Designing a minibinder against a DnaA N-terminal domain

How does a small helical protein cover exposed aromatic rings while also satisfying the charged and polar groups around them? That is the problem at this site on a DnaA N-terminal domain-containing protein from Bacillota, where phenylalanines and tyrosines lie among arginines, glutamates and hydroxyl side chains. All structures and binding effects here are inferred by computation, not observed in experiments.

Target sequence: MDYNEKQNAGNASTFGMKTEEYVAENSDAILERVKEYCRERMTEAVYDFYIKDLKVTGVTRYMTITLVVRSKFTLAVVSDRYGKMLEEAFEAVLGTAVHLQFETALEAESKNERS

Starting binder, 84 residues: GRRARRRRMAELARELRRHIDRIEALQRLLEDPGFRRSPAGRAAARAIRRLTRKADRIQDAYDVLAPEEQASEIRRALTGEDDD

Co-folded model of the target and the binder:
């Protein structure tokens, strides 16, 4: 009565889905490596103001990674001045291109409450 | 010299932090639609624009000095020569 499942596993779903699931499950560690990359390429003050407090809140299709920033001001600065560098940092850590989205902590809480 | 540049960078960073903190405090107040439409809310919005322009100038001044400091450190490490 044994059912052989090995021949149905290991398909293209592990290729794409596991990569995004891996990033979501390991987002804190991945982000810390990204932050180390950024720290080497910017001053301590810029890092402290804009990068240190970033958090990953979601990873979706096409390796789209959502980052939370603490305010609307910080969001504008990060997206305008540091967005490309952050994408480069994620690519250096992950070995694949990513797309970044930014939101504030308040926007993240509102979506979570569905209000 | 280098010591003066580092002191100037530290001063700019402290000033920038103060501006950012004030901007963010005003932005939190403006999250209330009633306040946002009030005369006090409109004044807060104008203050944010003024503070943002100042913060941008402070950051630009800081960013001019940062590459000079980094280049000076690399040159000293490679050659053993002091900057002028």
């Amino acid at each position: 009565m044994d059912y052989n499942e090995k021949q149905n596993a290991g398909n293209a779903s592990t290729f794409g889905m596991k990569t995004e699931e891996y990033v979501a499950e390991n987002s804190d560690a991945i982000l810390e490596r990204v932050k180390e990359y950024c720290r080497e390429r910017m001053t301590e003050a810029v890092y402290d103001f804009y990068i240190k407090d970033l958090k990953v809140t979601g990873v979706t299709r096409y390796m789209t990674i959502t980052l939370v920033v603490r305010s609307k001001f910080t969001l504008a600065v990060v997206s305008d001045r540091y967005g490309k560098m952050l994408e480069e940092a994620f690519e250096a850590v992950l070995g694949t291109a990513v797309h970044l989205q930014f939101e504030t902590a308040l926007e993240a809480e509102s979506k979570n409450e569905r209000s | 010299g280098r010591r003066a540049r580092r002191r100037r960078m530290a001063e700019l960073a402290r000033e920038l932090r103060r501006h950012i903190d004030r901007i963010e405090a005003l932005q939190r107040l403006l999250e209330d639609p009633g306040f946002r439409r009030s005369p006090a809310g409109r004044a807060a919005a104008r203050a944010i624009r003024r503070l943002t322009r100042k913060a941008d100038r402070i950051q630009d001044a800081y960013d001019v000095l940062a590459p000079e400091e980094q280049a000076s450190e690399i040159r000293r490490a490679l050659t053993g020569e002091d900057d002028d």

The binder's helix 1 lies against target F49, R70, S71 and F73, while helix 3 meets target T43, A45, Y50, F73, R81 and Y82. Each round mutates the incumbent, the best design so far, and is judged against it.

Round 1 tries E31A in helix 1, and predicted binding is weaker. The glutamate rests against target L106, which alanine may be too short to reach. The variant cannot be placed reliably on the target, so this remains a guess.

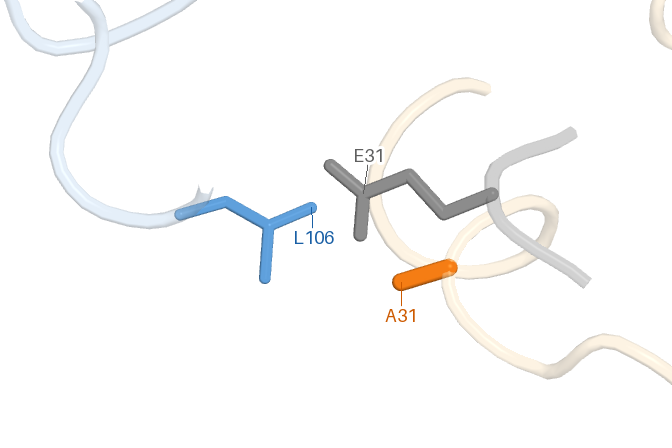
E31A beside target L106, with the old side chain gray, the new one orange and the target blue. Dashes in these pictures mark polar contacts in a single prediction; only those that persist from model to model count as bonds in the text.

Round 2 pairs E24Y with Q27N in helix 1, giving a poorer predicted binder. Binder E24 forms a salt bridge with target R70 and a hydrogen bond to S71, while binder Q27 only grazes target S71, K72 and F73. Losing the charge pair is a plausible cost, but the new pose is uncertain and the mutations are not separated.

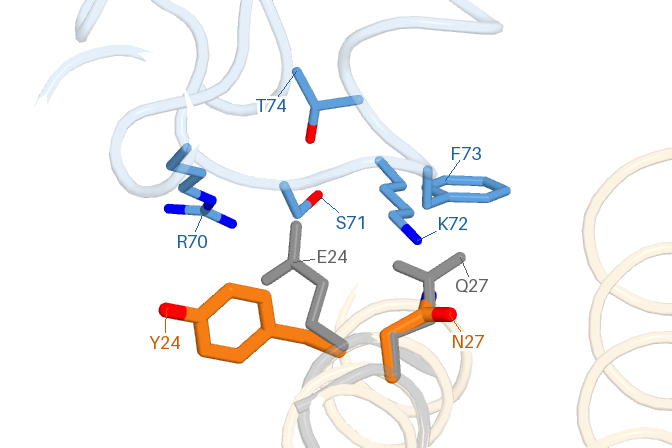
E24Y and Q27N, overlaid on the incumbent's pose, near target R70, S71 and F73.

Round 3 introduces A66W in helix 3, and the design is less likely to bind, by the model. The alanine only brushes target T43. With no dependable pose for the variant, the contacts offer no explanation.

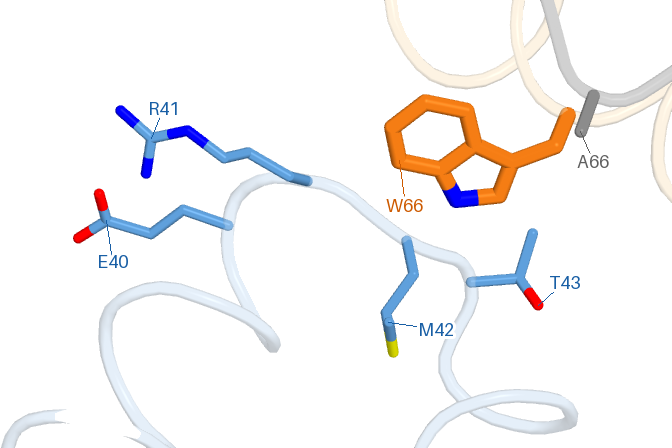
A66W with target E40, R41, M42 and T43.

In round 4, Q59T in helix 3 weakens predicted binding. The glutamine hydrogen-bonds to target Y50 and Y82 and lies against R81. A shorter threonine may struggle to span both tyrosines, though its placement is unresolved.

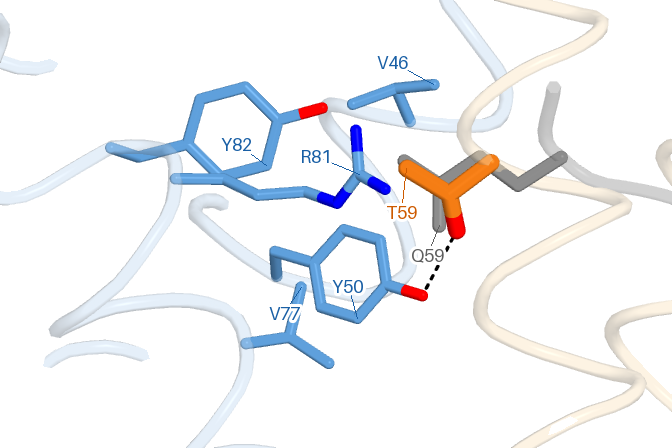
Q59T among target Y50, R81 and Y82.

Round 5 combines E24D and E31Y, and the result is a poorer predicted binder. Aspartate keeps the charge facing target R70 but shortens its reach, and tyrosine puts a ring where glutamate met target L106. Either could matter, and no trustworthy pose settles it. The starting design remains the incumbent.

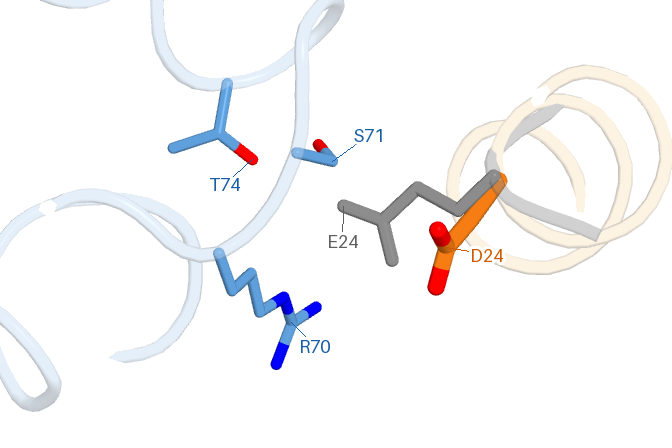
E24D, overlaid on the incumbent's pose, near target R70, S71 and T74.

Round 6 makes Q59T, Y62L, A66W and A71E in helix 3. Predicted binding is stronger, and all four are carried forward. Binder T59 keeps the hydrogen bond to target Y50 but loses the one to Y82, which now bonds to binder D63. Binder L62 gives up tyrosine's hydrogen bond to target T43 and settles against A45 and V46, while binder W66 spreads across target E40 through T43. Binder E71 has no lasting contact, and binder D56 gains a backbone hydrogen bond with target R81.

Since Q59T and A66W each lose alone, context matters. Perhaps the smaller leucine makes room for the tryptophan to lie against the target, but no single mutation can take the credit.

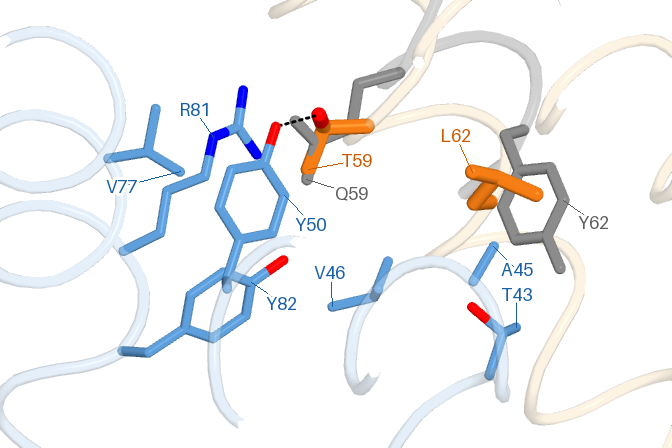
Q59T and Y62L with target T43, A45, V46, Y50 and Y82.

Round 7 brings A13M, R17L and I20E in helix 1 together with D63L in helix 3. Predicted binding is far weaker. In the incumbent, A13 skims target A45 and F49, binder R17 leans on that same ring, and binder I20 nestles among target F49, Y50 and F73. Burying a carboxylate among these aromatics is probably costly, and leucine cannot replace binder D63's hydrogen bond to target Y82. The variant's pose is too uncertain to confirm either idea.

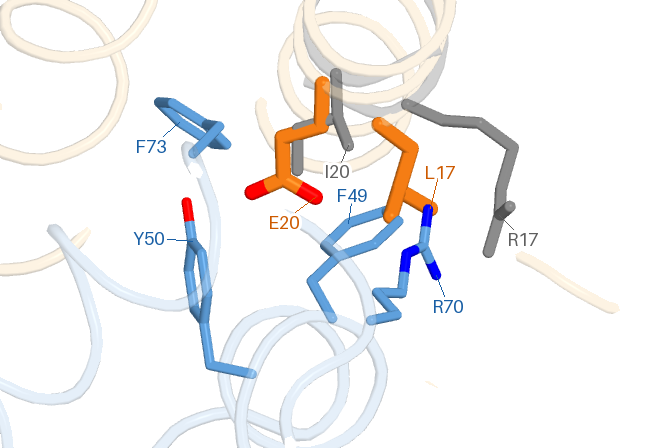
I20E and R17L, overlaid on the incumbent's pose, with target F49, Y50, R70 and F73.

Round 8 tests M9E in helix 1, which gives a better predicted binder and the new incumbent. Methionine hardly reaches target T43. Glutamate sits against target T43 and A45 and hydrogen-bonds to the backbone of E44 and A45. These residues begin a target helix, where unpaired amide NH groups are natural partners for a carboxylate, a likely source of the gain. Binder L16 also picks up contact with target Y50.

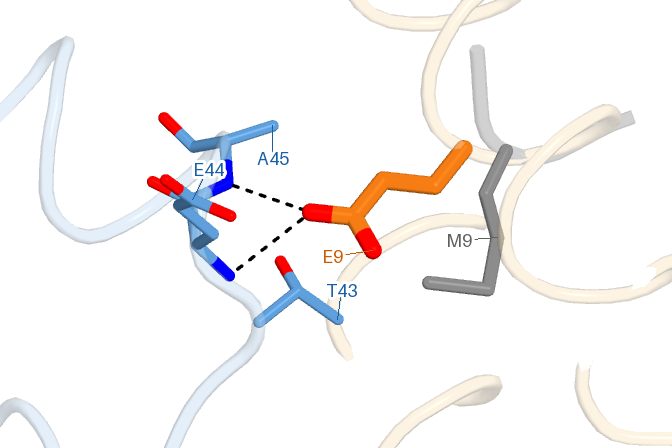
M9E beside target T43, E44 and A45.

With I20F and E24K in round 9, the design is far less likely to bind, by the model. Binder F20 still meets target F49, Y50 and F73 and adds R70, but binder I23 loses target F73. Binder K24 holds no steady contact, so the links to target R70 and S71 are gone. Charge repulsion and crowding by the larger ring may both contribute.

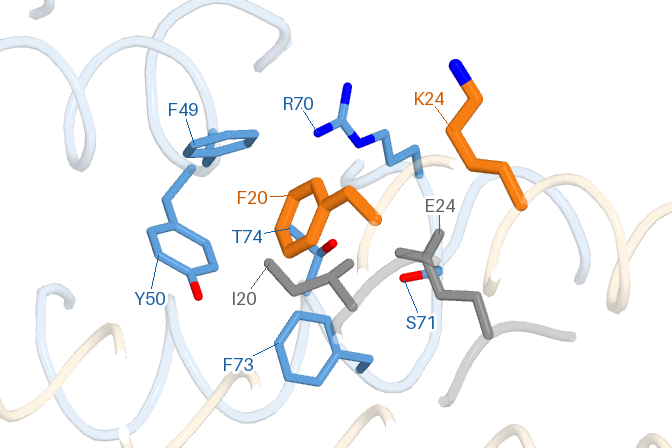
I20F and E24K with target F49, Y50, R70, S71 and F73.

Round 10 applies L16M, R17K, E24I and W66F, yielding a much poorer predicted binder. Binder M16 and K17 both touch target F49, but the methionine misses Y50. Binder I24 touches target S71 without glutamate's salt bridge or hydrogen bond, and binder F66 falls short of target E40. Elsewhere, binder A13 gains contact with target F49, and binder D63 loses packing against target Y82. The blame cannot be divided, although this is another losing variant that replaces binder E24.

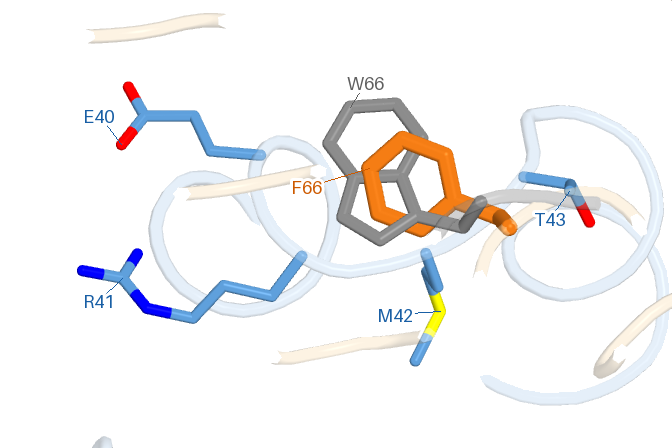
W66F against target E40, R41, M42 and T43.

Round 11 tries E9V, and predicted binding is much weaker. Valine keeps none of glutamate's contacts with target T43, E44 and A45. It seems too short to reach them, and its side chain cannot hydrogen-bond.

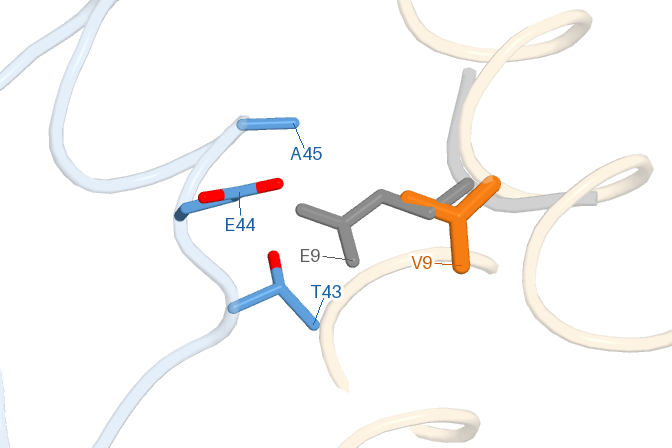
E9V near target T43, E44 and A45.

Round 12 tries E9H, and predicted binding is about the same, so the incumbent keeps E9. Histidine rests on target E44 without the backbone hydrogen bonds, so those bonds are apparently dispensable. A polar side chain that reaches this helix end may be what sets glutamate and histidine apart from methionine and valine.

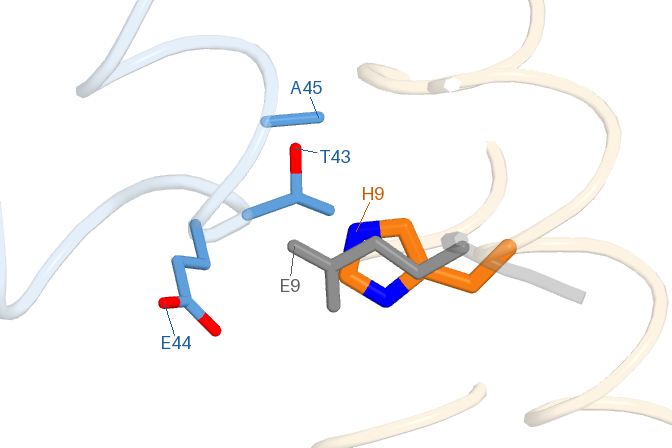
E9H near target T43, E44 and A45.

In round 13, I23Y in helix 1 makes a poorer predicted binder. Both side chains contact target F73, so the contacts do not explain the loss. The compact isoleucine may simply fit the ring better.

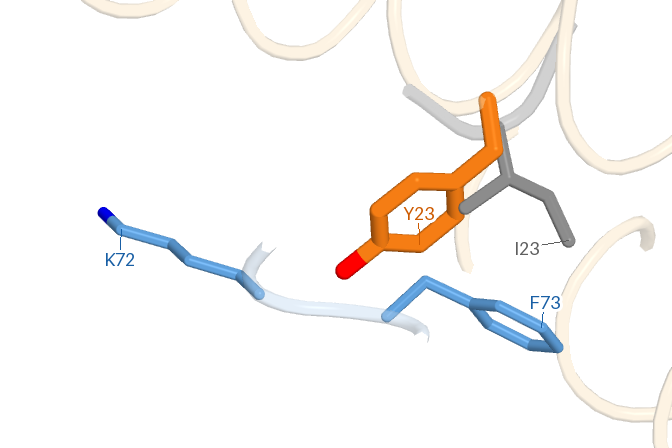
I23Y beside target K72 and F73.

Round 14 makes L16G in helix 1. The design is more likely to bind, by the model, and becomes the incumbent. Leucine lies against target F49 and Y50, whereas glycine scarcely meets F49. The contacts do not account for the gain, and glycine usually destabilizes a helix. Removing bulk might let neighboring side chains settle more comfortably.

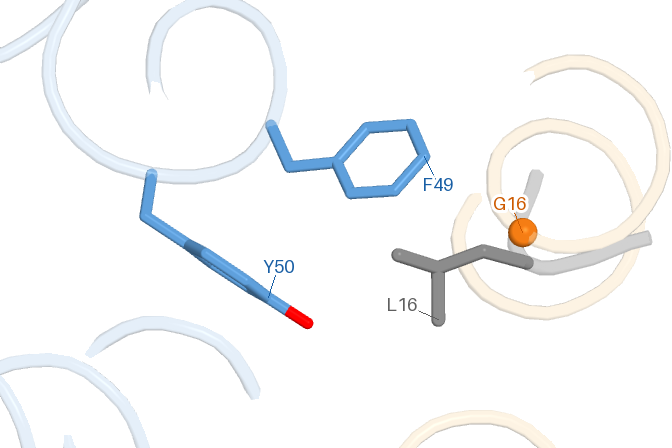
L16G with target F49 and Y50.

Round 15 tests D63E, which leaves predicted binding essentially unchanged and is not kept. Either acid forms a salt bridge with target R81 and a hydrogen bond to Y82, so the extra methylene appears to add little.

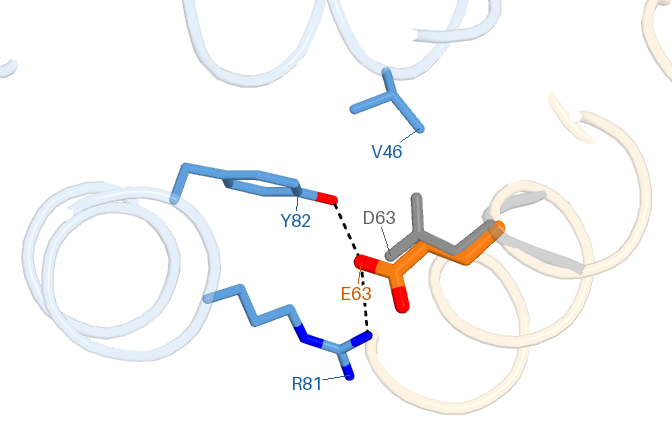
D63E with target V46, R81 and Y82.

Round 16 combines D63E with P67V in helix 3. Predicted binding is stronger, and both are kept. Binder E63 preserves the links to target R81 and Y82, and neither proline nor valine at binder position 67 makes a lasting contact. Comparison with round 15 points to P67V, at least alongside E63. Replacing proline restores a backbone NH and may steady the helix next to binder W66.

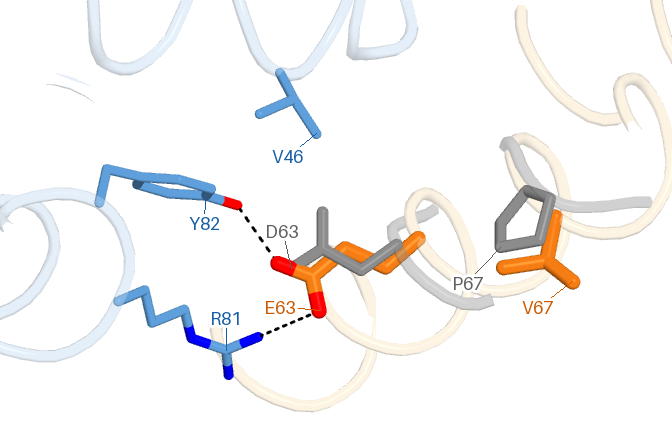
D63E and P67V with target V46, R81 and Y82.

The best design overall carries M9E, L16G, Q59T, Y62L, D63E, A66W, P67V and A71E. It is a far better predicted binder than the start, and its interface is modelled with confidence.

Final sequence: GRRARRRREAELAREGRRHIDRIEALQRLLEDPGFRRSPAGRAAARAIRRLTRKADRITDALEVLWVEEQESEIRRALTGEDDD

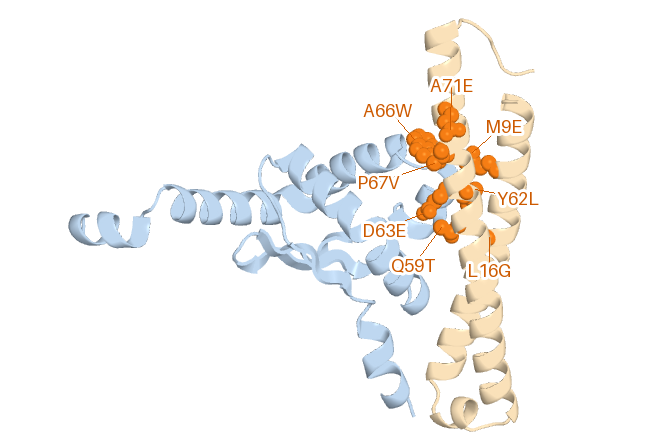
The final complex, with the target pale blue, the binder pale orange and side chains that differ from the start as orange spheres.

The predictions favor a binder that covers target F49, Y50 and F73 with compact side chains: I20 and I23 from helix 1, and T52, A55, T59 and L62 from helix 3. Binder R17 also lies on target F49, while glycine is preferred to leucine at binder position 16. A broad ring at binder position 66 covers target E40 through T43, though W66, like T59, is favored only in combination with other helix 3 changes.

Around this center, the predictions favor acids facing the arginines: binder E24 for target R70, and binder D56, D60 and either acid at 63 for target R81. Binder position 9 does best with glutamate or histidine reaching target E44, and position 67 with valine over proline. Changes to avoid in the binder are valine at 9, tyrosine at 23 and alanine at 31. Replacing E24, or putting a charge or a larger ring at 20, also looks unfavorable, though that evidence comes only from combined mutations.